# Mutating a nanobody against a YCII-related protein

The target was a YCII-related domain-containing protein from Pseudomonadota.

Target sequence: MKFYLCKYIPPRADFLASMTGDEREWMRQHGAFLDELLDRGLIVAHGPVMDPGGGYGLSLYRIADDQDIQAITSQDPIVRNGAGHYEHHPMLHLSVHG

Starting nanobody, numbered sequentially: EVQLLESGGGEVQPGGSLRLSCAASGFTFSIYFMSWYRQAPGKQREWVSEILFLDIAIYAESVKGRFTISRDNAKNTLYLQMSSLRAEDTAVYYCAKPSRPYGFGEIDHWGQGTLVTVKP

This is the structural model for those sequences.
């Protein structure tokens, strides 16, 4: 197993405040994408993070050694529609409750 | 049981104003991104506005600058202040709750709707 901290980075710092109707729909699809990965056990947690730079989406991956993290996150509908990008940070270990 | 009950619709002249209300019950109102949608005759239901955490408000381009969404968490009530109304704003307006807190989820509950008619 290998672990990643992934950050979904919005396309601009004021994304939430300036979001268009299309971008709002892509955010809904983004949430559904992460929920599906959570249900399949590829991610162990996800959620929005507030920061001074306008925020980002956090997701913590636990995937098989032969899986490609970029191939997974590139399927996110919001990235496919050109709204933002991912950072992928390998994790040495991930401890979870239980 | 989740309930969303809209009120405040009616007939107005072009340029007029209305304030819609949505009384919410059966869930923790304050942690959900609440939204307004509308459906004009013969058209698909369309998103109008949404209020996020910290009362950040977002709007469809067609209503930006004319409509103001707000909420009162103590009263579990969502509002839409509509100003400078136009004939194209004629629609049934719906209050909507997403399936998950702090997120843009599928709408899992709709109100019954309130009719807004802007006379030609």
């Amino acid at each position: 197993m290998k672990f990643y901290l992934c950050k979904y980075i919005p396309p601009r710092a004021d994304f939430l405040a300036s979001m268009t109707g299309d971008e709002r729909e892509w955010m809904r699809q983004h949430g559904a994408f992460l929920d599906e990965l959570l249900d399949r056990g590829l991610i162990v947690a996800h959620g929005p993070v507030m920061d001074p730079g306008g925020g980002y989406g956090l997701s913590l991956y636990r995937i098989a050694d032969d899986q490609d993290i970029q191939a997974i996150t590139s399927q996110d509908p919001i990235v496919r529609n050109g709204a933002g990008h991912y950072e992928h940070h390998p994790m040495l270990h991930l401890s979870v409750h239980g | 049981e989740v309930q969303l009950l809209e009120s405040g619709g009616g007939e107005v002249q072009p340029g007029g104003s209305l304030r819609l209300s949505c009384a919410a019950s059966g869930f923790t109102f304050s942690i959900y991104f609440m939204s307004w949608y509308r459906q004009a005759p013969g058209k698909q239901r369309e998103w109008v506005s949404e209020i996020l955490f910290l009362d950040i408000a977002i709007y469809a381009e067609s209503v930006k600058g004319r409509f103001t969404i707000s909420r009162d968490n103590a009263k579990n009530t969502l509002y839409l202040q509509m100003s400078s109304l136009r004939a194209e704003d004629t629609a049934v307006y719906y209050c909507a709750k997403p399936s998950r807190p702090y997120g843009f989820g599928e709408i899992d509950h709709w109100g019954q709707g309130t009719l807004v008619t802007v006379k030609p």

All structures and binding outcomes here are predictions, with no experimental measurements behind them.

## The CDR2 side of the interface

With L52I introduced, the predicted affinity of the binder held steady. Leucine and isoleucine both rested against target L16, so either isomer seemed able to supply this hydrophobic contact in CDR2. L16 gained a contact with binder I56 and lost one with F104. The parent sequence was retained.

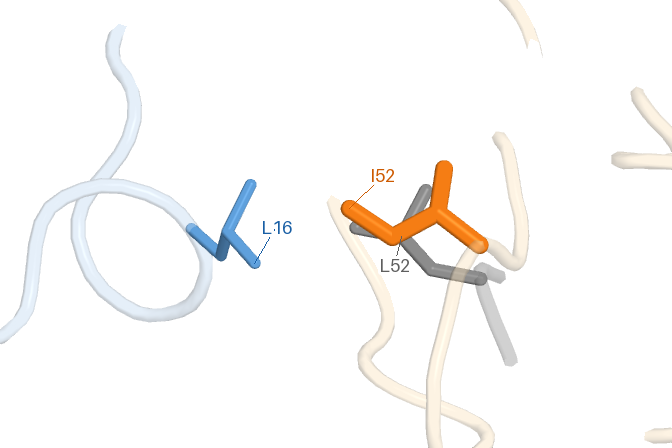
L52I beside target L16, with the old side chain in gray, the new one in orange and the target in blue. Each close-up shows one of several predicted models, with close polar atoms joined by dashes; only those that persist from model to model count as bonds in the text.

The sequence containing L54I was predicted to bind more tightly. Binder L54 had only grazed target M50, and the isoleucine made no lasting target contact, so the contacts did not explain the gain. This mutant became the parent sequence.

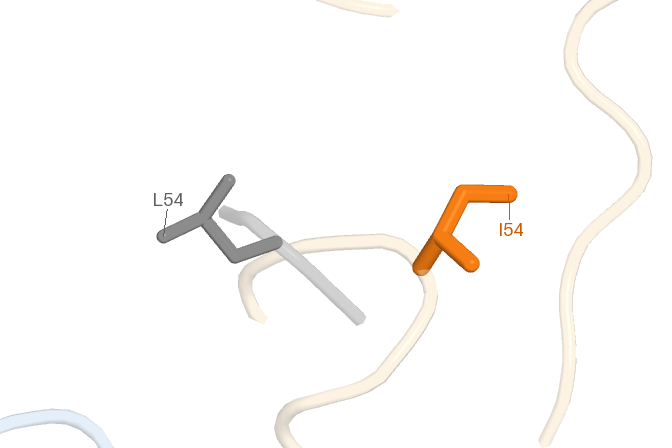
L54I, with the old binder laid onto the new pose and no target residue near enough to draw.

I58Y greatly hindered predicted binding. Binder I58 had fitted against target M19 and R24, whereas the mutant could not be placed reliably on the target. The larger, more polar tyrosine probably did not fit that space, and it was discarded.

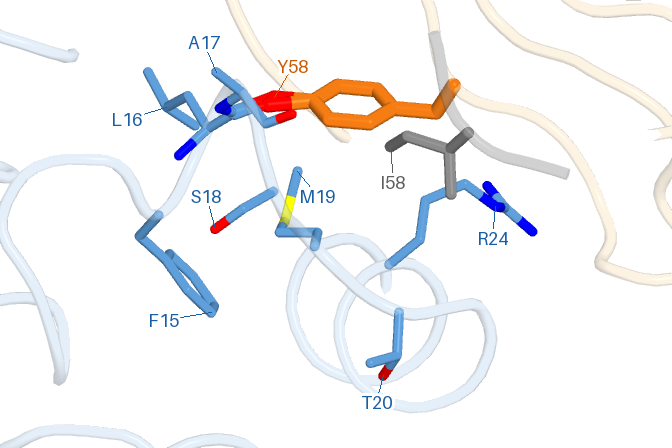
I58Y among target L16, A17, M19, T20 and R24.

## CDR3 and CDR2 around the hydrophobic patch

With Y102V/F104W introduced into CDR3, modelled affinity fell sharply. Binder Y102 had only brushed target P48, but F104 had nestled among target L16, M19, R24, M27 and R28. No dependable complex emerged. Crowding by the larger tryptophan was a plausible cause, although the valine could have contributed. Neither was kept.

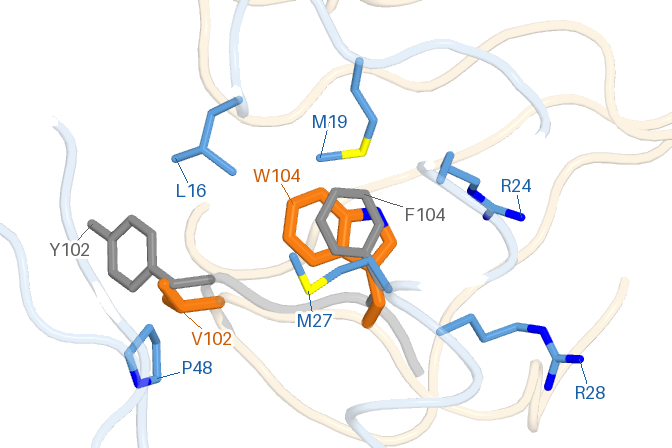
Y102V/F104W with target L16, M19, R24, M27, R28 and P48.

The I58N/Y102F mutant was predicted to bind more loosely and was set aside. Binder N58 exchanged packing against target M19 and R24 for a hydrogen bond to the target L16 backbone, while F102 stayed lightly in touch with target P48. Binder W47 lost its contact with target G21, and target R24 lay against binder E50 in place of F104. The loss of nonpolar packing around position 58 seemed the likelier cause.

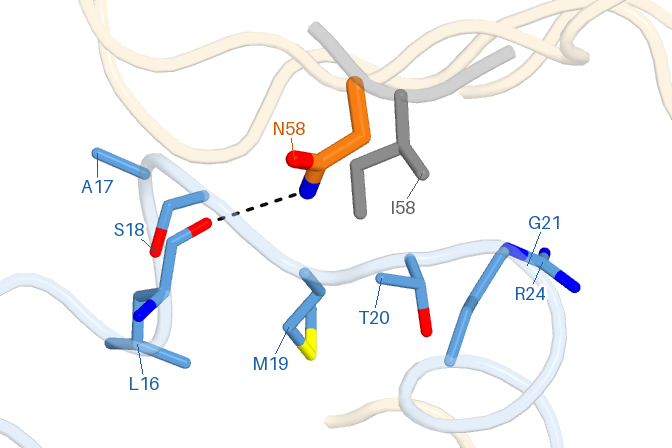
I58N near target L16, M19, G21 and R24.

For this binder, I58F/G105Y severely hindered computed binding and was dropped. Aromatic rings replaced both the isoleucine beside target M19 and R24 and a CDR3 glycine that skimmed target R28, leaving the binding orientation uncertain. Crowding at position 58 would agree with the I58Y result, but losing the flexible glycine might also have strained the loop.

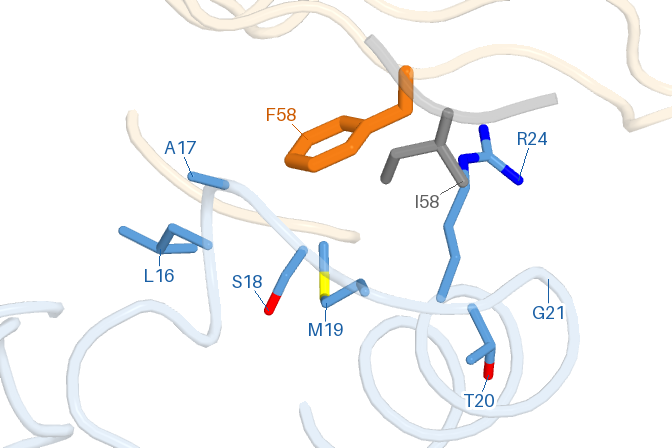
I58F with target L16, A17, M19 and R24.

With F104M/G105P introduced, predicted affinity dropped steeply, and the parent sequence stood. The mutant had no trustworthy placement from which to read new contacts. Methionine removed the flat ring that had lain against target M19, M27 and their neighbours, while proline restricted the binder backbone near target R28. Either could have unsettled CDR3.

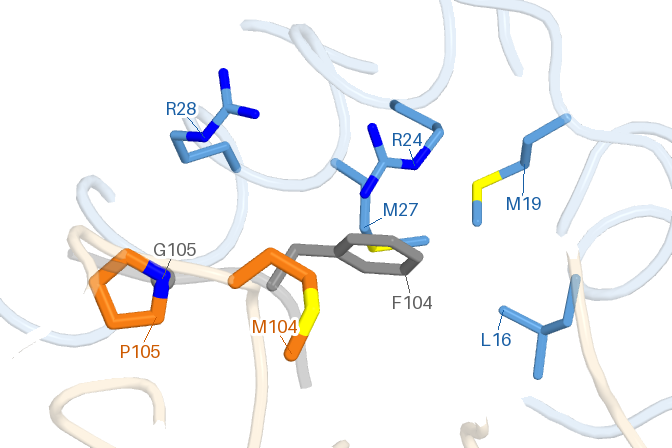
F104M/G105P facing target L16, M19, R24, M27 and R28.

The sequence containing F53V was expected to bind more loosely and was not retained. Binder F53 in CDR2 had made glancing contact with target L16, which the shorter valine lost. Binder I54 and I56 gained contacts with target M50 and L16, respectively, and the binder G105 backbone hydrogen-bonded to target R28. Given these additions, the contacts offered no clear reason for the decline.

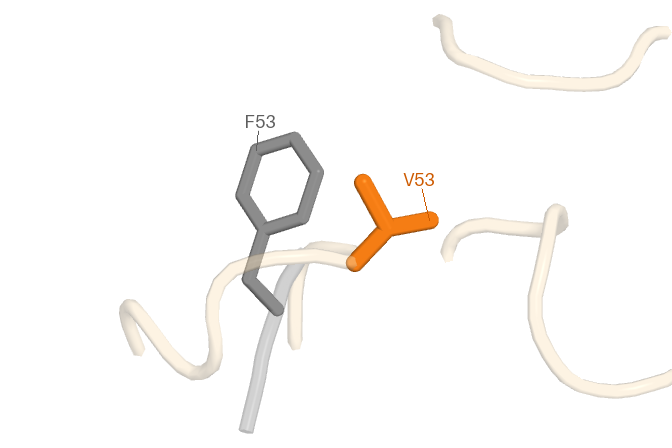
F53V, with the old binder superimposed on the new pose and no target residue within drawing range.

R100K/Y102F was binding-neutral in the prediction. Lysine preserved the positive charge at binder position 100 and its salt bridge to target D35. Binder F102 brushed target P48 as tyrosine had, suggesting that the hydroxyl group contributed little. The parent sequence was unchanged.

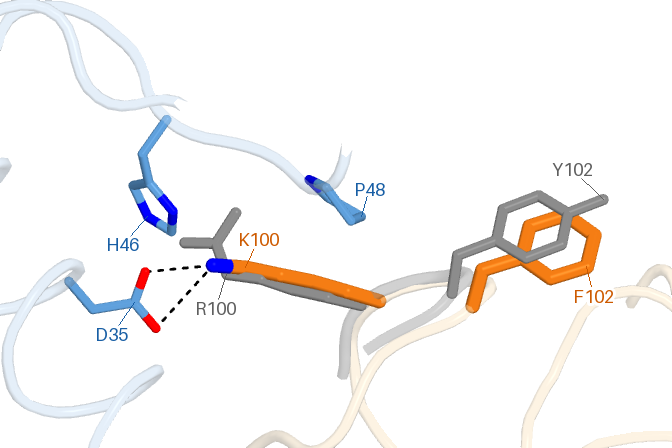
R100K/Y102F with target D35, H46 and P48.

With F53L introduced, computed affinity fell, and the mutation was rejected. The light contact between binder F53 and target L16 gave way to a complex too uncertain to interpret. Leucine and valine are both branched, and perhaps suited the local shape of CDR2 less well than phenylalanine.

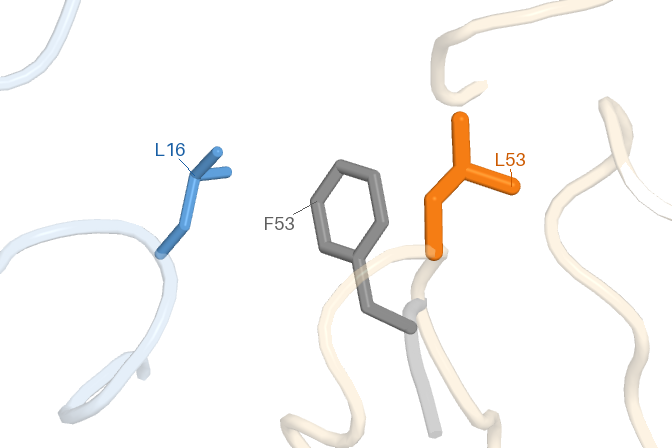
F53L near target L16, with the mutant laid onto the pose of the parent sequence.

The F53M/G105N mutant was predicted to bind about as tightly as the parent sequence, which it did not replace. Binder M53 had no persistent target contact, N105 formed a hydrogen bond to target D35, and binder W47 lost contact with target G21. Flexible, unbranched methionine may have been tolerated, or the new hydrogen bond may have offset its cost.

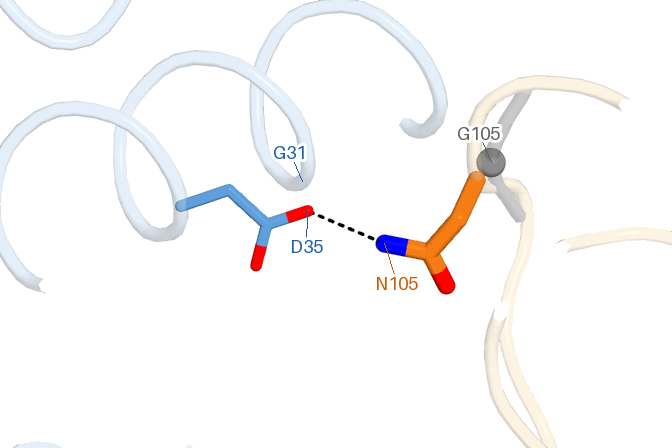
G105N beside target G31 and D35.

## CDR3 along the charged helix face

R100K/E106N greatly helped predicted binding. Binder K100 kept the salt bridge to target D35 and added a hydrogen bond to target H46. Binder E106 had scarcely reached target R28, whereas N106 hydrogen-bonded to both its side chain and its backbone. Binder E50 also gained packing against target R24.

A short, neutral amide can both donate and accept hydrogen bonds, which may have suited this helix better than glutamate did. Since R100K had brought no gain alongside Y102F, E106N was the likelier contributor, although it was not tested alone. The double mutant became the parent sequence.

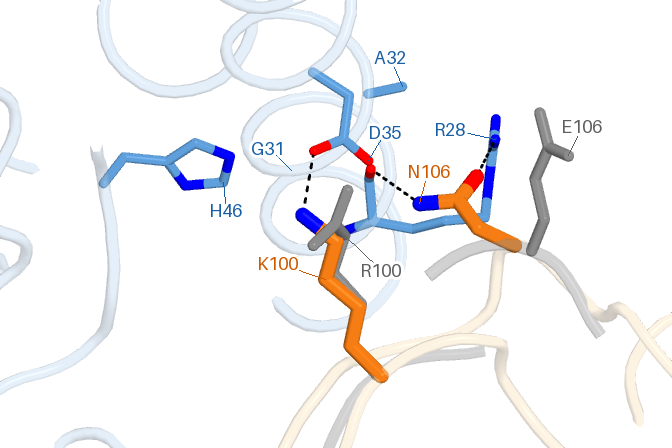
R100K/E106N with target R28, G31, A32, D35 and H46.

With S99K/K100R introduced, predicted affinity rose. Binder S99 had lacked a stable target contact, while K99 just reached target D35. The restored R100 kept the salt bridge to D35 but lost the bond to target H46, and the extra packing of binder E50 disappeared. Added positive charge near the acidic D35 may have helped, but the two effects were not separated. Both mutations were carried forward.

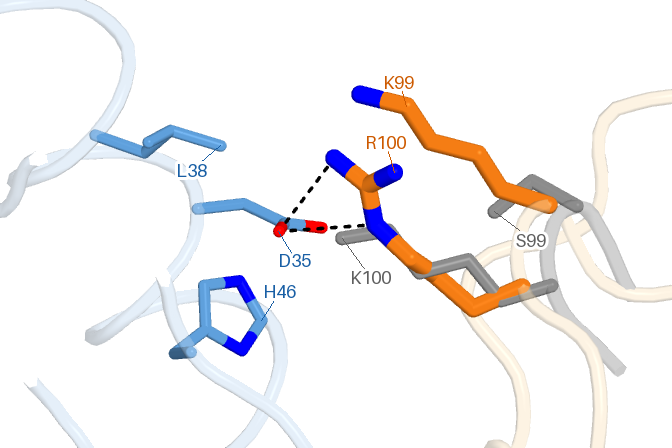
S99K/K100R near target D35, L38 and H46.

The sequence containing R100K/N106E bound far more loosely in the prediction and was discarded. Binder K100 still paired with target D35, but E106 made no steady contact, forfeiting the hydrogen bonds to target R28. This again pointed to the asparagine, and suggested that an opposite charge was no substitute for a well-placed hydrogen-bonding group.

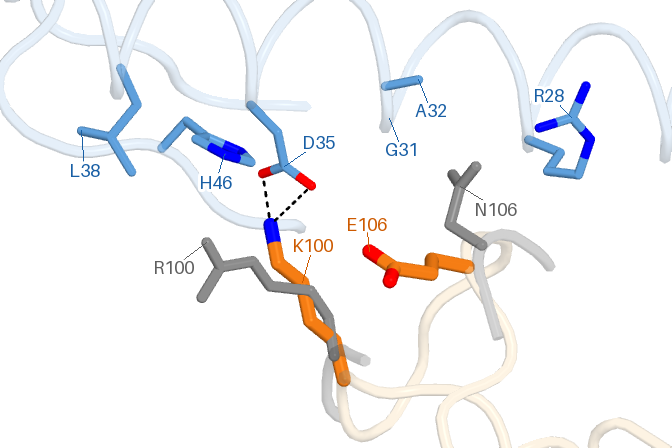
R100K/N106E with target R28, A32, D35 and H46.

## The surface around target L16, R24 and R28

In this parent sequence, L52I hindered predicted binding and was not adopted. Binder I52 met target L16 as leucine had, but N106 in CDR3 lost its hydrogen bond to the target R28 backbone. The same mutation had been neutral before N106 was present, so a small shift in CDR2 may have mattered only once that bond was there to disturb.

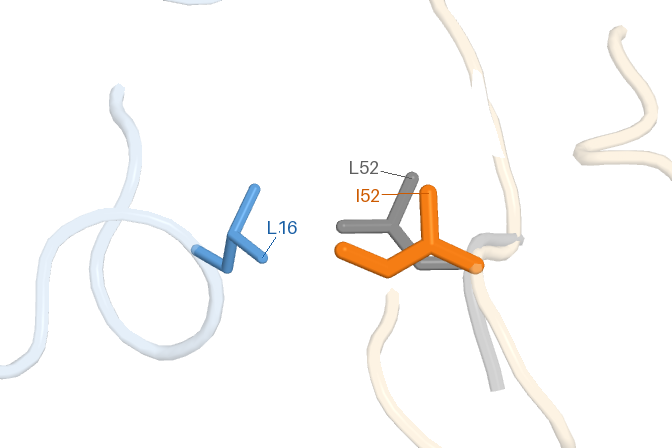
L52I next to target L16.

With I58N introduced alone, modelled affinity fell steeply. The asparagine again bonded to the target L16 backbone at the expense of packing against target M19 and R24. Although binder E50 gained packing with R24, binder Y37 lost its hydrogen bond to that arginine and F104 its contact with it. Binder W47 also parted from target G21. Isoleucine, which was retained, appeared to support this whole cluster.

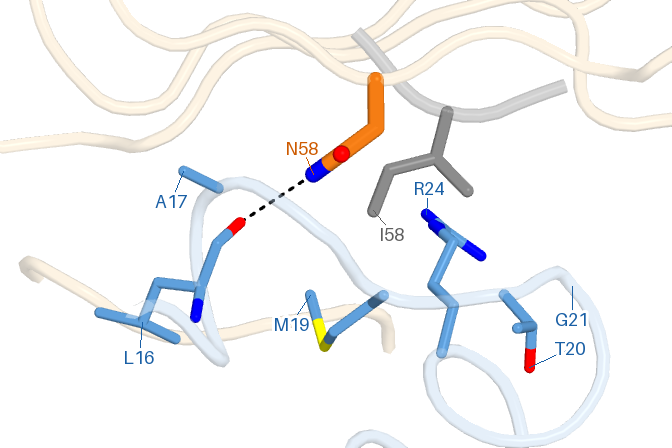
I58N among target L16, M19, G21 and R24.

The F104P mutant was predicted to bind much more loosely. Proline still touched target R24, M27 and R28 but no longer reached L16 or M19. Binder N106 lost its bond to the target R28 backbone, while R100 gained packing against target D35. Proline probably left the hydrophobic site underfilled and altered the loop, and phenylalanine stayed.

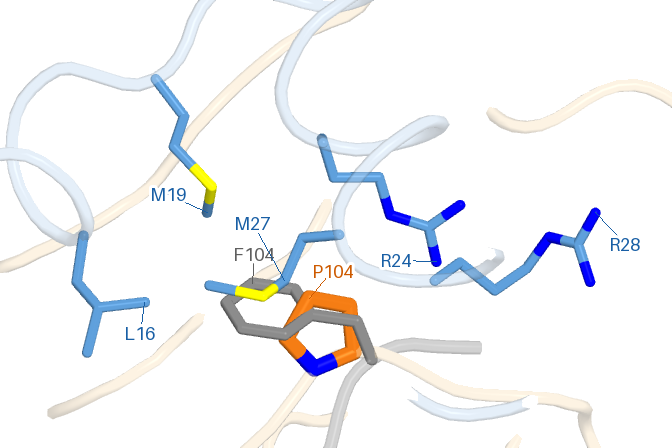
F104P with target L16, M19, R24, M27 and R28.

E50G/F104L strongly hindered computed binding and was rejected. Glycine abolished the salt bridge from binder position 50 to target R24, and L104 reached only target M19 and M27. Binder W47 and I58 also lost contact with target G21 and M19, respectively. Charge pairing and hydrophobic packing were lost together, so neither mutation could be blamed alone.

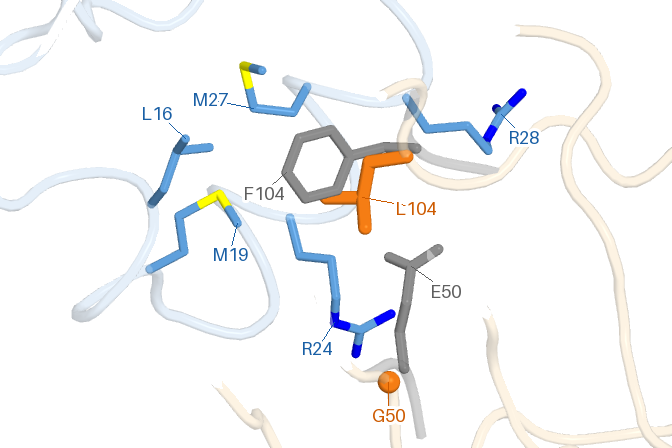
E50G/F104L facing target L16, M19, R24, M27 and R28.

With G105D/N106D introduced, predicted affinity fell sharply. Binder D106 formed a salt bridge to target R28 in place of the asparagine's hydrogen bonds. Binder G105 had lightly touched target R24 and R28, whereas D105 brought a negative charge close to target D35. Binder I56 also lost contact with target A17. Repulsion and lost hydrogen bonds plausibly outweighed the new salt bridge, and the parent sequence was kept.

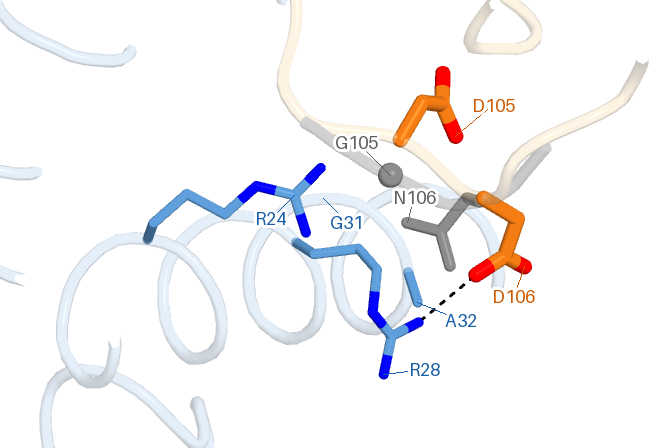
G105D/N106D with target R24, R28, G31 and A32.

## The interface as a whole

The best design carried L54I/S99K/E106N, with position 100 back at its original arginine. It was predicted to bind far more tightly than the starting nanobody, through a confidently modelled interface.

Final sequence: EVQLLESGGGEVQPGGSLRLSCAASGFTFSIYFMSWYRQAPGKQREWVSEILFIDIAIYAESVKGRFTISRDNAKNTLYLQMSSLRAEDTAVYYCAKPKRPYGFGNIDHWGQGTLVTVKP

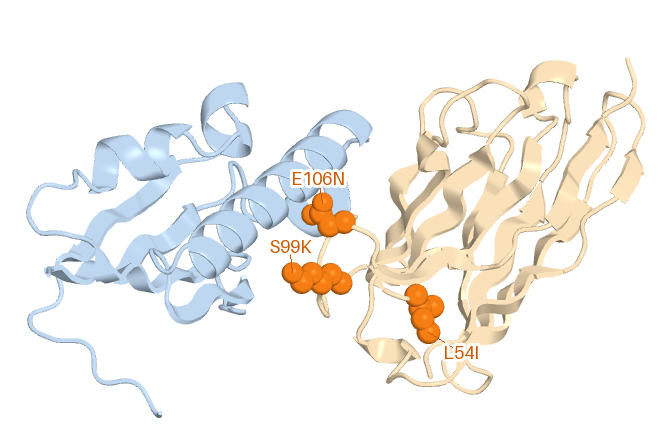
The final complex, with the target in pale blue, the binder in pale orange and the L54I/S99K/E106N side chains as orange spheres.

The predictions favored a binder that surrounded target R24 with a salt bridge from E50, a hydrogen bond from framework Y37, and packing from framework W47, I58 and F104. Isoleucine at 58 and phenylalanine at 104 also covered the adjoining hydrophobic patch, and every mutant that replaced either fared worse. At the edge, binder L52 and I56 supplied aliphatic contacts to target L16 and A17, while I54 was preferred for reasons the contacts did not reveal.

Along the charged helix, the predictions favored a positive side chain at binder position 100 for target D35, possibly aided by K99, and a neutral asparagine at 106 for target R28. They argued against aromatic or polar residues at binder position 58, valine or leucine at 53, isoleucine at 52 alongside N106, and acidic residues at 105 and 106. Mutants with tyrosine or proline at 105 also fared poorly, though each carried a second mutation.